Researcher: The target is a DUF4288 domain-containing protein from Bacillaceae. Its site is a face of beta strands bordered by helices and loops, mixing aromatic and acidic side chains.

The target sequence is: MTIYLIQFEAIPHTDNPESEECVGAFVNCWVKSTNTKLALNKAKKYVNNQGWEVISIEDQFIASRDMYLGETEEDEELLESFDKAMREGISAFFYKYEEYEDLDENESDIIH

The starting nanobody is: QVQLVESGGGLVQVGGSLRLSCVVSGSTFRLSPVGWYRQAPGKRREMVADIFTDRFKRYAGSVKGRFTISRDNAKKTSYLQMNNVKPEDTGVYYCRLMRSDDYWGQGTQVTVSS

A model of the two together, with the target as the first chain:
Amino acid sequence: MTIYLIQFEAIPHTDNPESEECVGAFVNCWVKSTNTKLALNKAKKYVNNQGWEVISIEDQFIASRDMYLGETEEDEELLESFDKAMREGISAFFYKYEEYEDLDENESDIIH
Amino acid sequence: QVQLVESGGGLVQVGGSLRLSCVVSGSTFRLSPVGWYRQAPGKRREMVADIFTDRFKRYAGSVKGRFTISRDNAKKTSYLQMNNVKPEDTGVYYCRLMRSDDYWGQGTQVTVSS
Repeated sequence: MTIYLIQFEAIPHTDNPESEECVGAFVNCWVKSTNTKLALNKAKKYVNNQGWEVISIEDQFIASRDMYLGETEEDEELLESFDKAMREGISAFFYKYEEYEDLDENESDIIH
Repeated sequence: QVQLVESGGGLVQVGGSLRLSCVVSGSTFRLSPVGWYRQAPGKRREMVADIFTDRFKRYAGSVKGRFTISRDNAKKTSYLQMNNVKPEDTGVYYCRLMRSDDYWGQGTQVTVSS
């Protein structure tokens, strides 16, 4: 079993309370899996069960614990996310973003 | 300790170009989104651009087509290329490293003169 790191964008379902505070998120998802395809399917299912829809997949790669250890400092937030995936099979970190100023123009560009 | 240091600000003429840099130290850089924000005197800090991966970038409508955000993960650096600058681009530019508690730089002043 290997830990895969999948980077993607997700949007909250309309009935997810997060939809009142944000319009989307960048997501790092650590998945304990035997292959990349299964890891991706697990990630999509995992975030969907939390009220999020994956809309774009950017990167997928094998992660190791030593990626999160600096020379003299540890990246404790990312290390805990990795360790949670080792213990529980999956973890995700959501970097939520709100609508600011003209960000609606991306949605407007799609329609008009 | 995580530190973000912006540089490259200064005086630039209307229609000119400027490149800002944000160097991150003390943290894993590649896995976190980076944003650029700006604040003019008497106004709220506003989003300018952010980047997750080289393909995953967002821009404020006021800068779309004129500014380009990029990142160099090996140098732990984000860049904001500002082209065809306008007077309304004047302000202090801050970089943001997105975590559960965001990290912010101290800012770099950009002044657009006519």

Modeller: All structures and binding outcomes here are computed, not measured. Numbering runs sequentially along each chain, not by an antibody scheme. Each design is built on the current lead and compared with it.

Researcher: What comes of F to L at position 56 in CDR2, with M to F at 98 and R to S at 99 in CDR3?

Modeller: These swaps are predicted to strengthen binding, and become the current lead. Leucine keeps only target F8 from the phenylalanine's broad footprint, and serine gives up a salt bridge to target D75. Binder F98 replaces methionine against target Y95, a pairing of rings that may help, but the pose shifts and no swap can take sole credit.

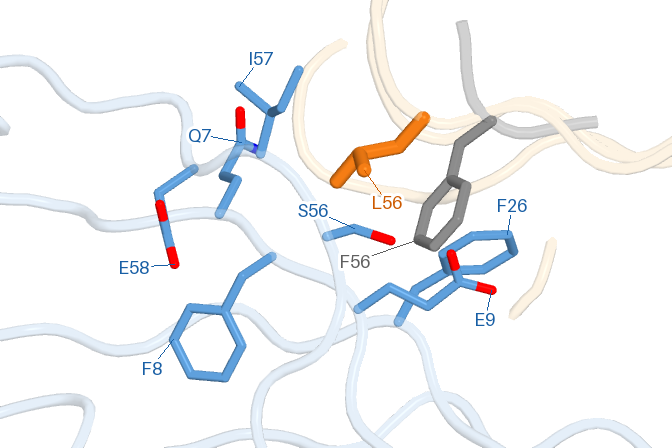
F to L at position 56 near target F8, E9 and F26, with old side chains gray, new ones orange and target residues blue. Only one of the repeated predictions is pictured each time, with dashes for its possible hydrogen bonds; only those that persist from model to model count as bonds in the text.

Researcher: How about D to F at position 50 and R to F at 58, both in CDR2?

Modeller: The pair is computed to be unfavorable. Binder F50 keeps target F26 and adds Y97, but position 58 loses Y97, so that contact merely changes hands. Binder T28 also loses a backbone hydrogen bond to target D75.

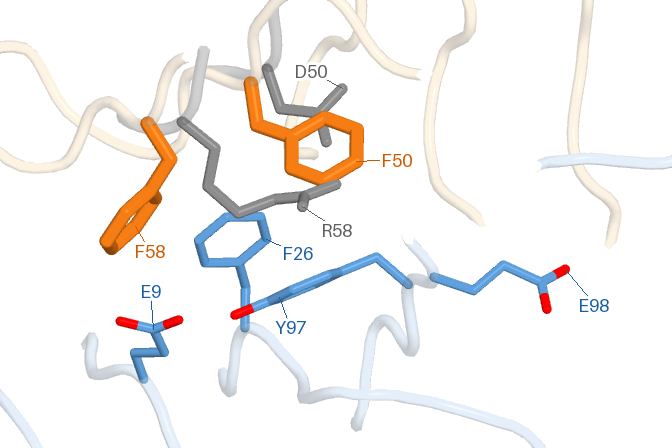
D to F at position 50 and R to F at 58, near target F26 and Y97.

Researcher: Take F to Y at position 52 in CDR2, R to V at 58 and S to R at 100 in CDR3.

Modeller: Expect reduced affinity. Binder F52 lies across target Q7, F26, V27 and N28; tyrosine hydrogen-bonds to the latter two instead. Arginine at 100 gains a salt bridge to target E80, but valine leaves target F26 and Y97 for Y100. The new polar contacts may not repay that lost cover.

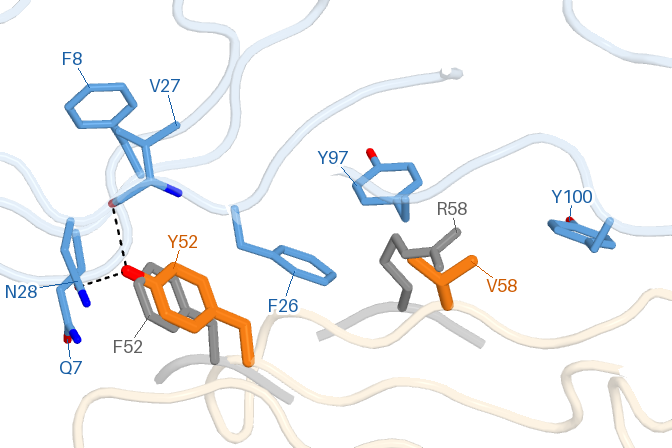
F to Y at position 52 and R to V at 58, near target F26, N28 and Y97.

Researcher: And R to P at position 30 in CDR1, L to F at 56 and F to I at 98?

Modeller: This design is much less likely to bind, by the model. Phenylalanine regains its broad footprint around target F8, yet isoleucine only grazes target Y95, proline loses arginine's faint contacts, and the pose moves. Losing the ring at 98 or stiffening CDR1 could be responsible.

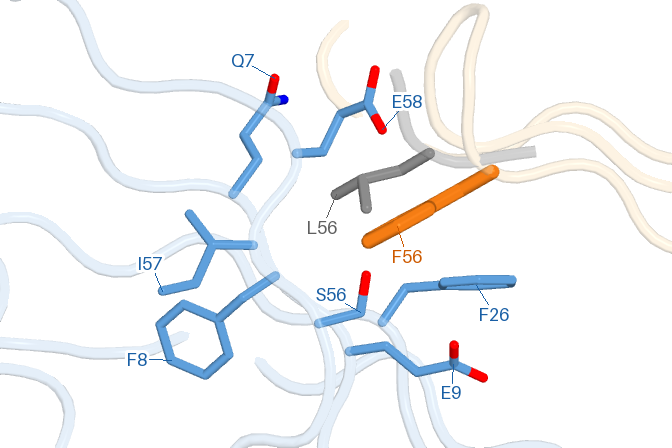
L to F at position 56, near target F8, E9, F26 and E58.

Researcher: What about S to V at position 32 in CDR1, F to L at 52 and R to L at 55 in CDR2?

Modeller: Binding is predicted to weaken. Position 32 stays marginal and binder L55 settles against target E58. Binder L52 keeps target Q7 and F26 but misses V27 and N28, suggesting that a flat ring covers these strands better.

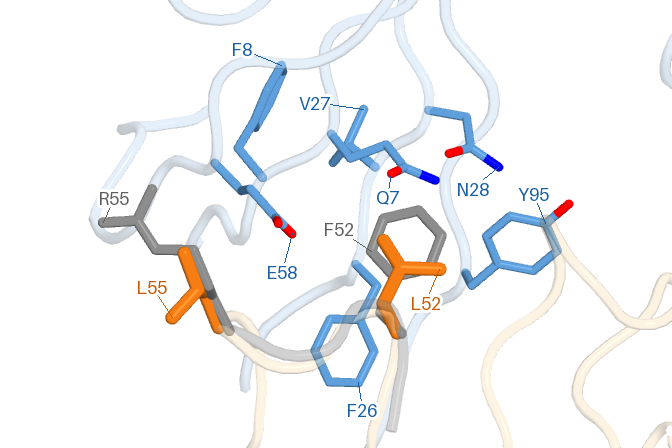
F to L at position 52 and R to L at 55, near target Q7, F26 and E58.

Researcher: Consider F to I at position 52, L to D at 56 and Y to R at 103 in CDR3.

Modeller: That set is computed to be strongly unfavorable. No reliable pose emerges, so the new contacts are unknown. Binder Y103 only brushed target E74; likelier causes are the missing ring at 52 and an acid replacing leucine by target F8, near acidic E58.

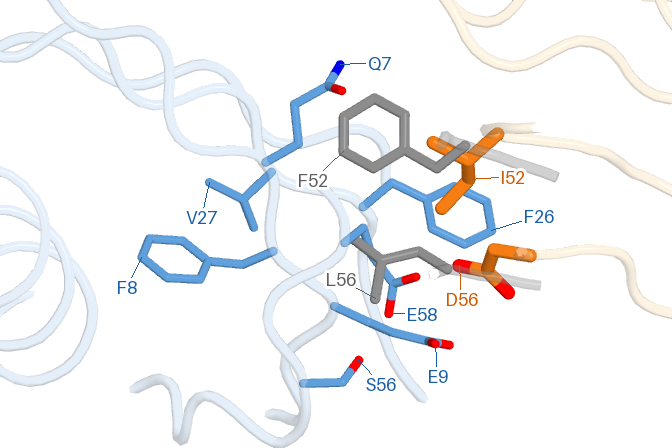
F to I at position 52 and L to D at 56, near target F8, F26 and E58.

Researcher: Suppose we take R to K at position 30, P to V at 33 in CDR1 and F to W at 52.

Modeller: Affinity is expected to fall sharply, and the model cannot place the binder with confidence. Binder R30 was peripheral, but P33 sat against target F26 and Y95. Valine may reshape that loop, or tryptophan may be too bulky for phenylalanine's place.

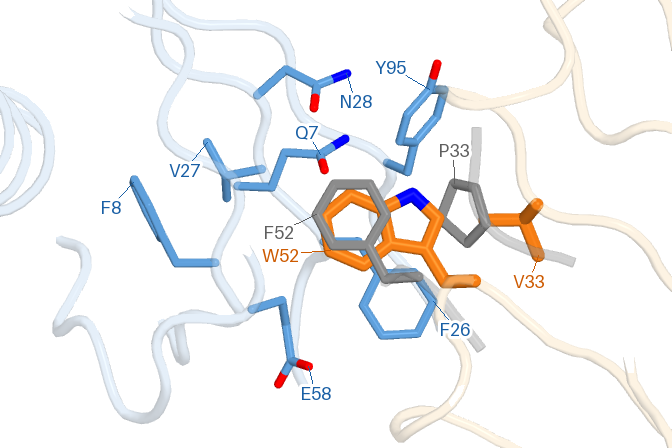
P to V at position 33 and F to W at 52, near target F26, N28 and Y95.

Researcher: How do S to P at position 32, D to G at 50 and R to H at 58 fare?

Modeller: They are computed to be roughly neutral, so the lead stays. Proline remains marginal, glycine largely lets go of target F26, and histidine keeps only Y97. In a shifted pose, new contacts, including a salt bridge from binder R30 to target D75, may offset lost CDR1 hydrogen bonds.

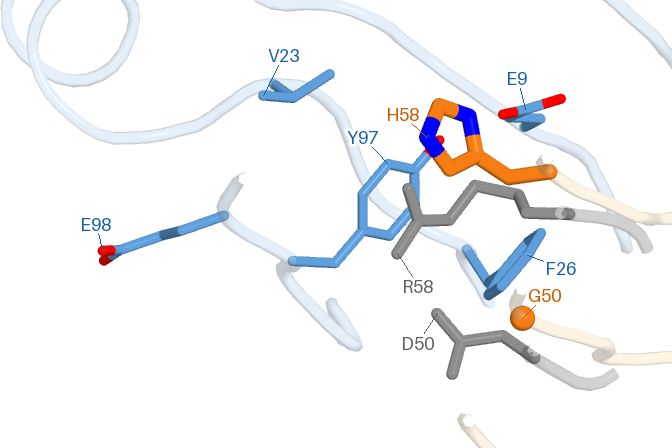
D to G at position 50 and R to H at 58, near target F26 and Y97.

Researcher: What follows from G to N at position 26 in CDR1, F to H at 52 and Y to S at 103?

Modeller: Predicted binding hardly changes. Histidine preserves the contacts with target Q7, F26 and V27 and hydrogen-bonds to N28, so a compact ring seems tolerated. Where contacts were faint, asparagine now meets target T72 and serine hydrogen-bonds to target E74, without a net gain.

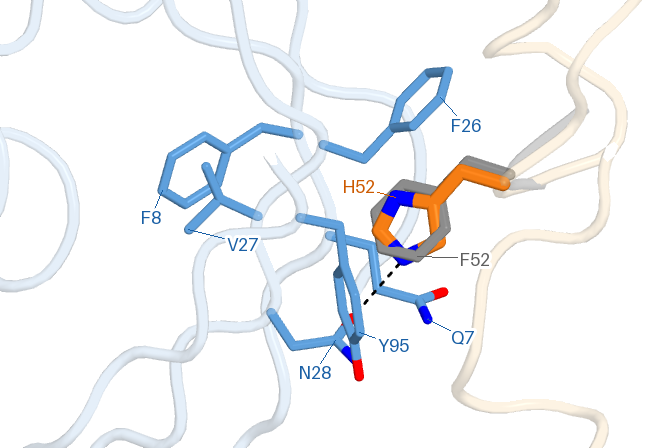
F to H at position 52, near target Q7, F26, V27 and N28.

Researcher: Within CDR3, what about S to R at position 99, S to T at 100 and Y to L at 103?

Modeller: The design is about as likely to bind, by the model. The pose shifts, and arginine does not recover its salt bridge to target D75. Threonine keeps a side-chain hydrogen bond to target E77 while losing the backbone one, and leucine has no lasting contact.

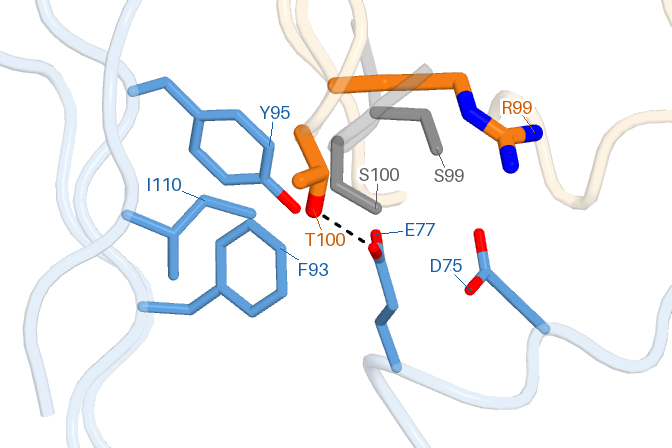
S to R at position 99 and S to T at 100, near target D75, E77 and Y95.

Researcher: And S to G at position 32, R to A at 55 and F to G at 98?

Modeller: These are expected to reduce affinity. Position 32 still skims target Y95 and alanine rests against target E58, but glycine at 98 gives up the ring's contact with Y95. That loss, or looser loops, could explain the decline and the altered pose.

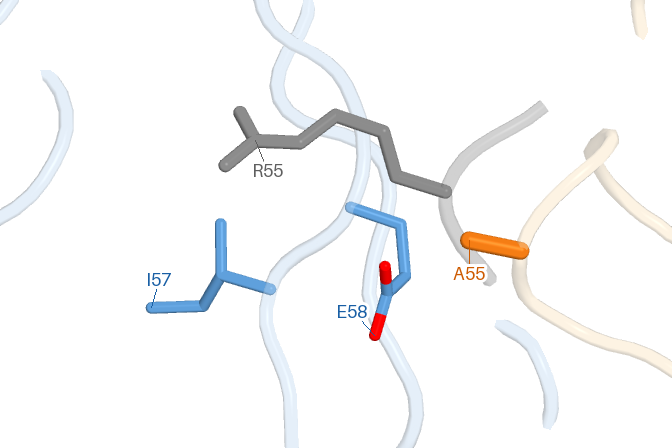
R to A at position 55, near target I57 and E58.

Researcher: In CDR1, consider R to D at position 30 and L to Q at 31.

Modeller: Together they are computed to be favorable, making a new current lead. Position 30 remains barely involved. Glutamine loses leucine's contact with target L78 but keeps L5, Y68 and the backbone bond to N28. Its amide adds a hydrogen bond to Y68, a plausible source of the gain.

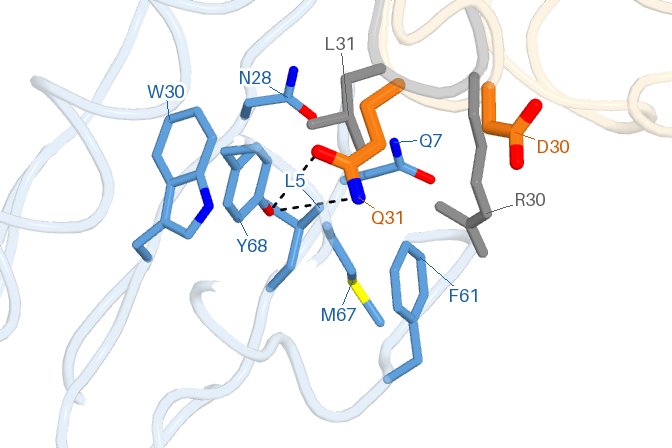
R to D at position 30 and L to Q at 31, near target L5, N28 and Y68.

Researcher: In CDR2, take F to V at position 52, T to H at 53 and R to Y at 55.

Modeller: Predicted binding is far weaker. Histidine keeps threonine's contacts with target Q7 and D59, but valine misses V27 and N28. Tyrosine forfeits the salt bridges that binder R55 makes in this lead with target E58 and D59. Both losses may matter.

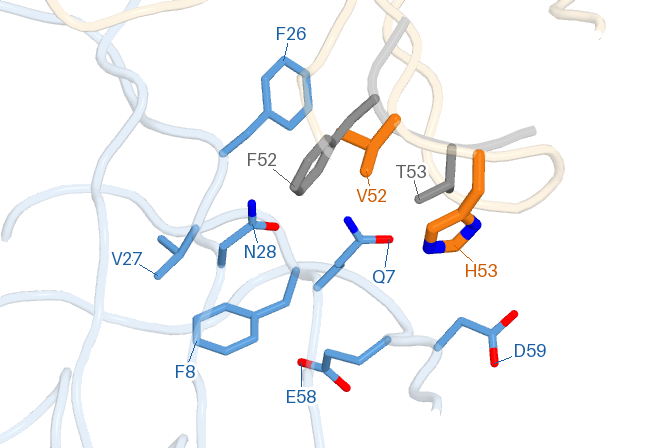
F to V at position 52 and T to H at 53, near target Q7, F26 and D59.

Researcher: What of P to K at position 33, F to V at 52 and Y to W at 103?

Modeller: Binding is far less likely, by the model, which finds no trustworthy arrangement. Binder Y103 lay against target E74, while P33 and F52 both touched target F26. Replacing those two with a long, charged chain and a short, branched one may undo the central fit.

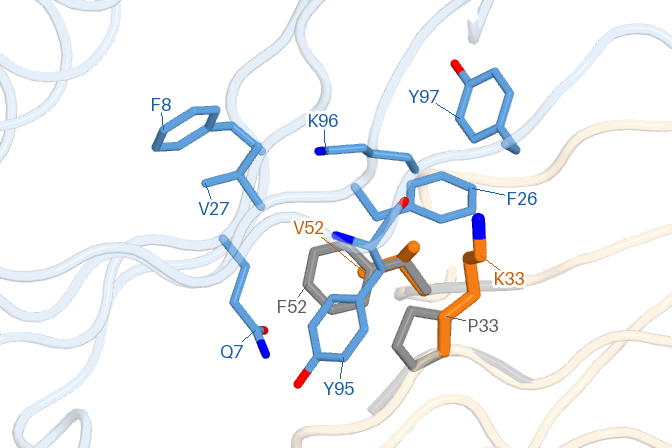
P to K at position 33 and F to V at 52, overlaid on the earlier design's pose near target F26 and Y95.

Researcher: How about G to L at position 26, V to M at 34 in CDR1 and L to A at 56?

Modeller: This combination is expected to enhance affinity and becomes the current lead. Binder L26 trades a backbone hydrogen bond to target T72 for contact with E74. Alanine keeps target E58 and drops F8, while position 34 stays off the interface. Bulk at 56 looks dispensable, though the contacts don't clearly explain the gain.

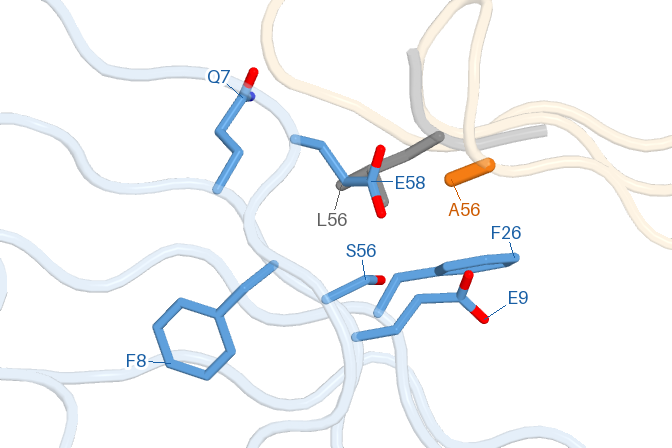
L to A at position 56, near target F8 and E58.

Researcher: And Q to L at position 31 with F to Q at 98?

Modeller: The model predicts weaker binding. Leucine regains target L78 but loses the hydrogen bond to Y68. Glutamine at 98 keeps target Y95 and bonds to the K96 backbone, but loses the F26 contact that phenylalanine makes in this lead. Either swap could be responsible.

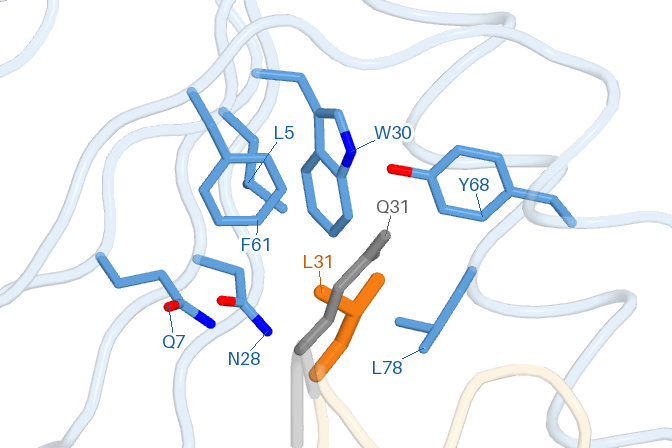
Q to L at position 31, near target L5, Y68 and L78.

Researcher: Take L to R at position 26, R to E at 58 and Y to T at 103.

Modeller: These are computed to be highly unfavorable, leaving the pose uncertain. Binder L26 and Y103 lay near target E74, while R58 spanned target F26 and Y97 and bonded to the E98 backbone. Glutamate cannot donate that bond and may be repelled by nearby acids.

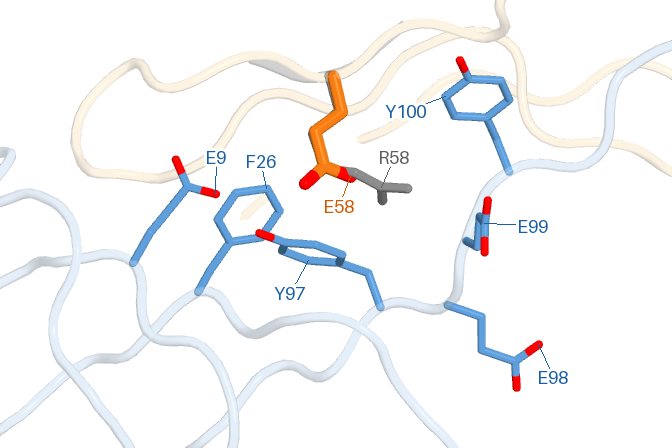
R to E at position 58, overlaid on the earlier design's pose near target E9, Y97 and E98.

Researcher: What about S to Y at position 27 in CDR1 and D to Y at 50?

Modeller: Expected affinity is essentially unchanged, and the lead stands. Binder Y27 spreads along target D66 to G70, holding D75 through its backbone instead of its side chain. Binder Y50 keeps target F26 and adds Y97, while binder R58 leaves Y97 and E98 for a salt bridge with target E9. Gains and losses may cancel.

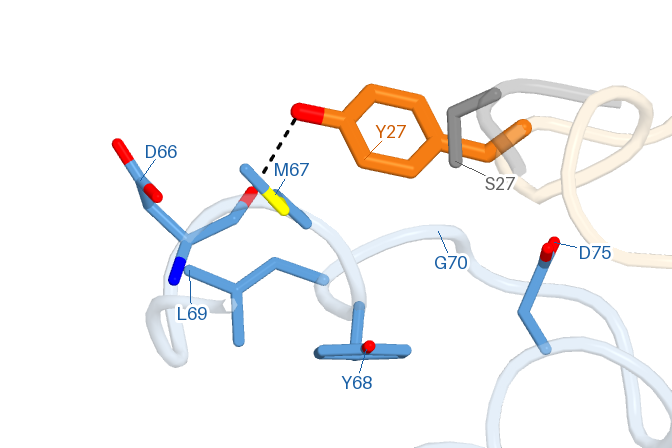
S to Y at position 27, near target M67, Y68 and D75.

Researcher: Which design comes out best overall?

Modeller: The lead carrying L26, D30, Q31, M34, A56, F98 and S99. It has a confidently modelled interface and is predicted to bind far better than the start.

Its sequence is: QVQLVESGGGLVQVGGSLRLSCVVSLSTFDQSPMGWYRQAPGKRREMVADIFTDRAKRYAGSVKGRFTISRDNAKKTSYLQMNNVKPEDTGVYYCRLFSSDDYWGQGTQVTVSS

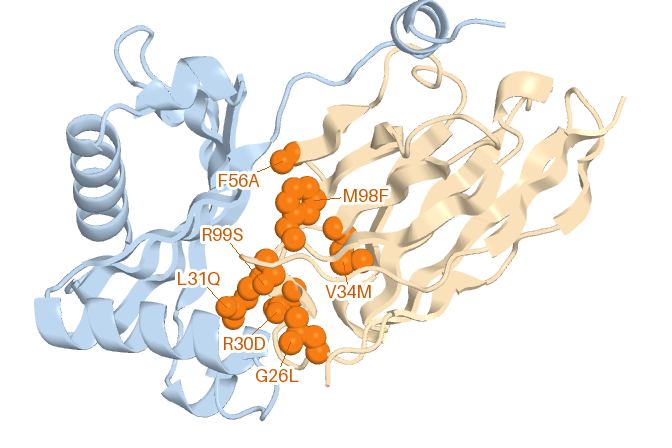
The final complex, target pale blue and binder pale orange, with side chains that differ from the start as orange spheres.

Researcher: So what does this target want from a binder?

Modeller: The predictions favor covering target F26 and Y95 with binder P33, F98 and a compact ring at 52, phenylalanine or perhaps histidine. Around that center, they favor glutamine at 31 bonding to target Y68, arginines at 55 and 58 near acidic residues, and small hydroxyl side chains at 99 and 100 facing target E77. Position 56 can be small.

They argue against aliphatic residues or tryptophan at 52, replacing P33 or F98, and acids at 56 or 58. Extra aromatic bulk at 27 and 50 brings no predicted benefit. Because the swaps come in groups, each single-position preference remains an inference.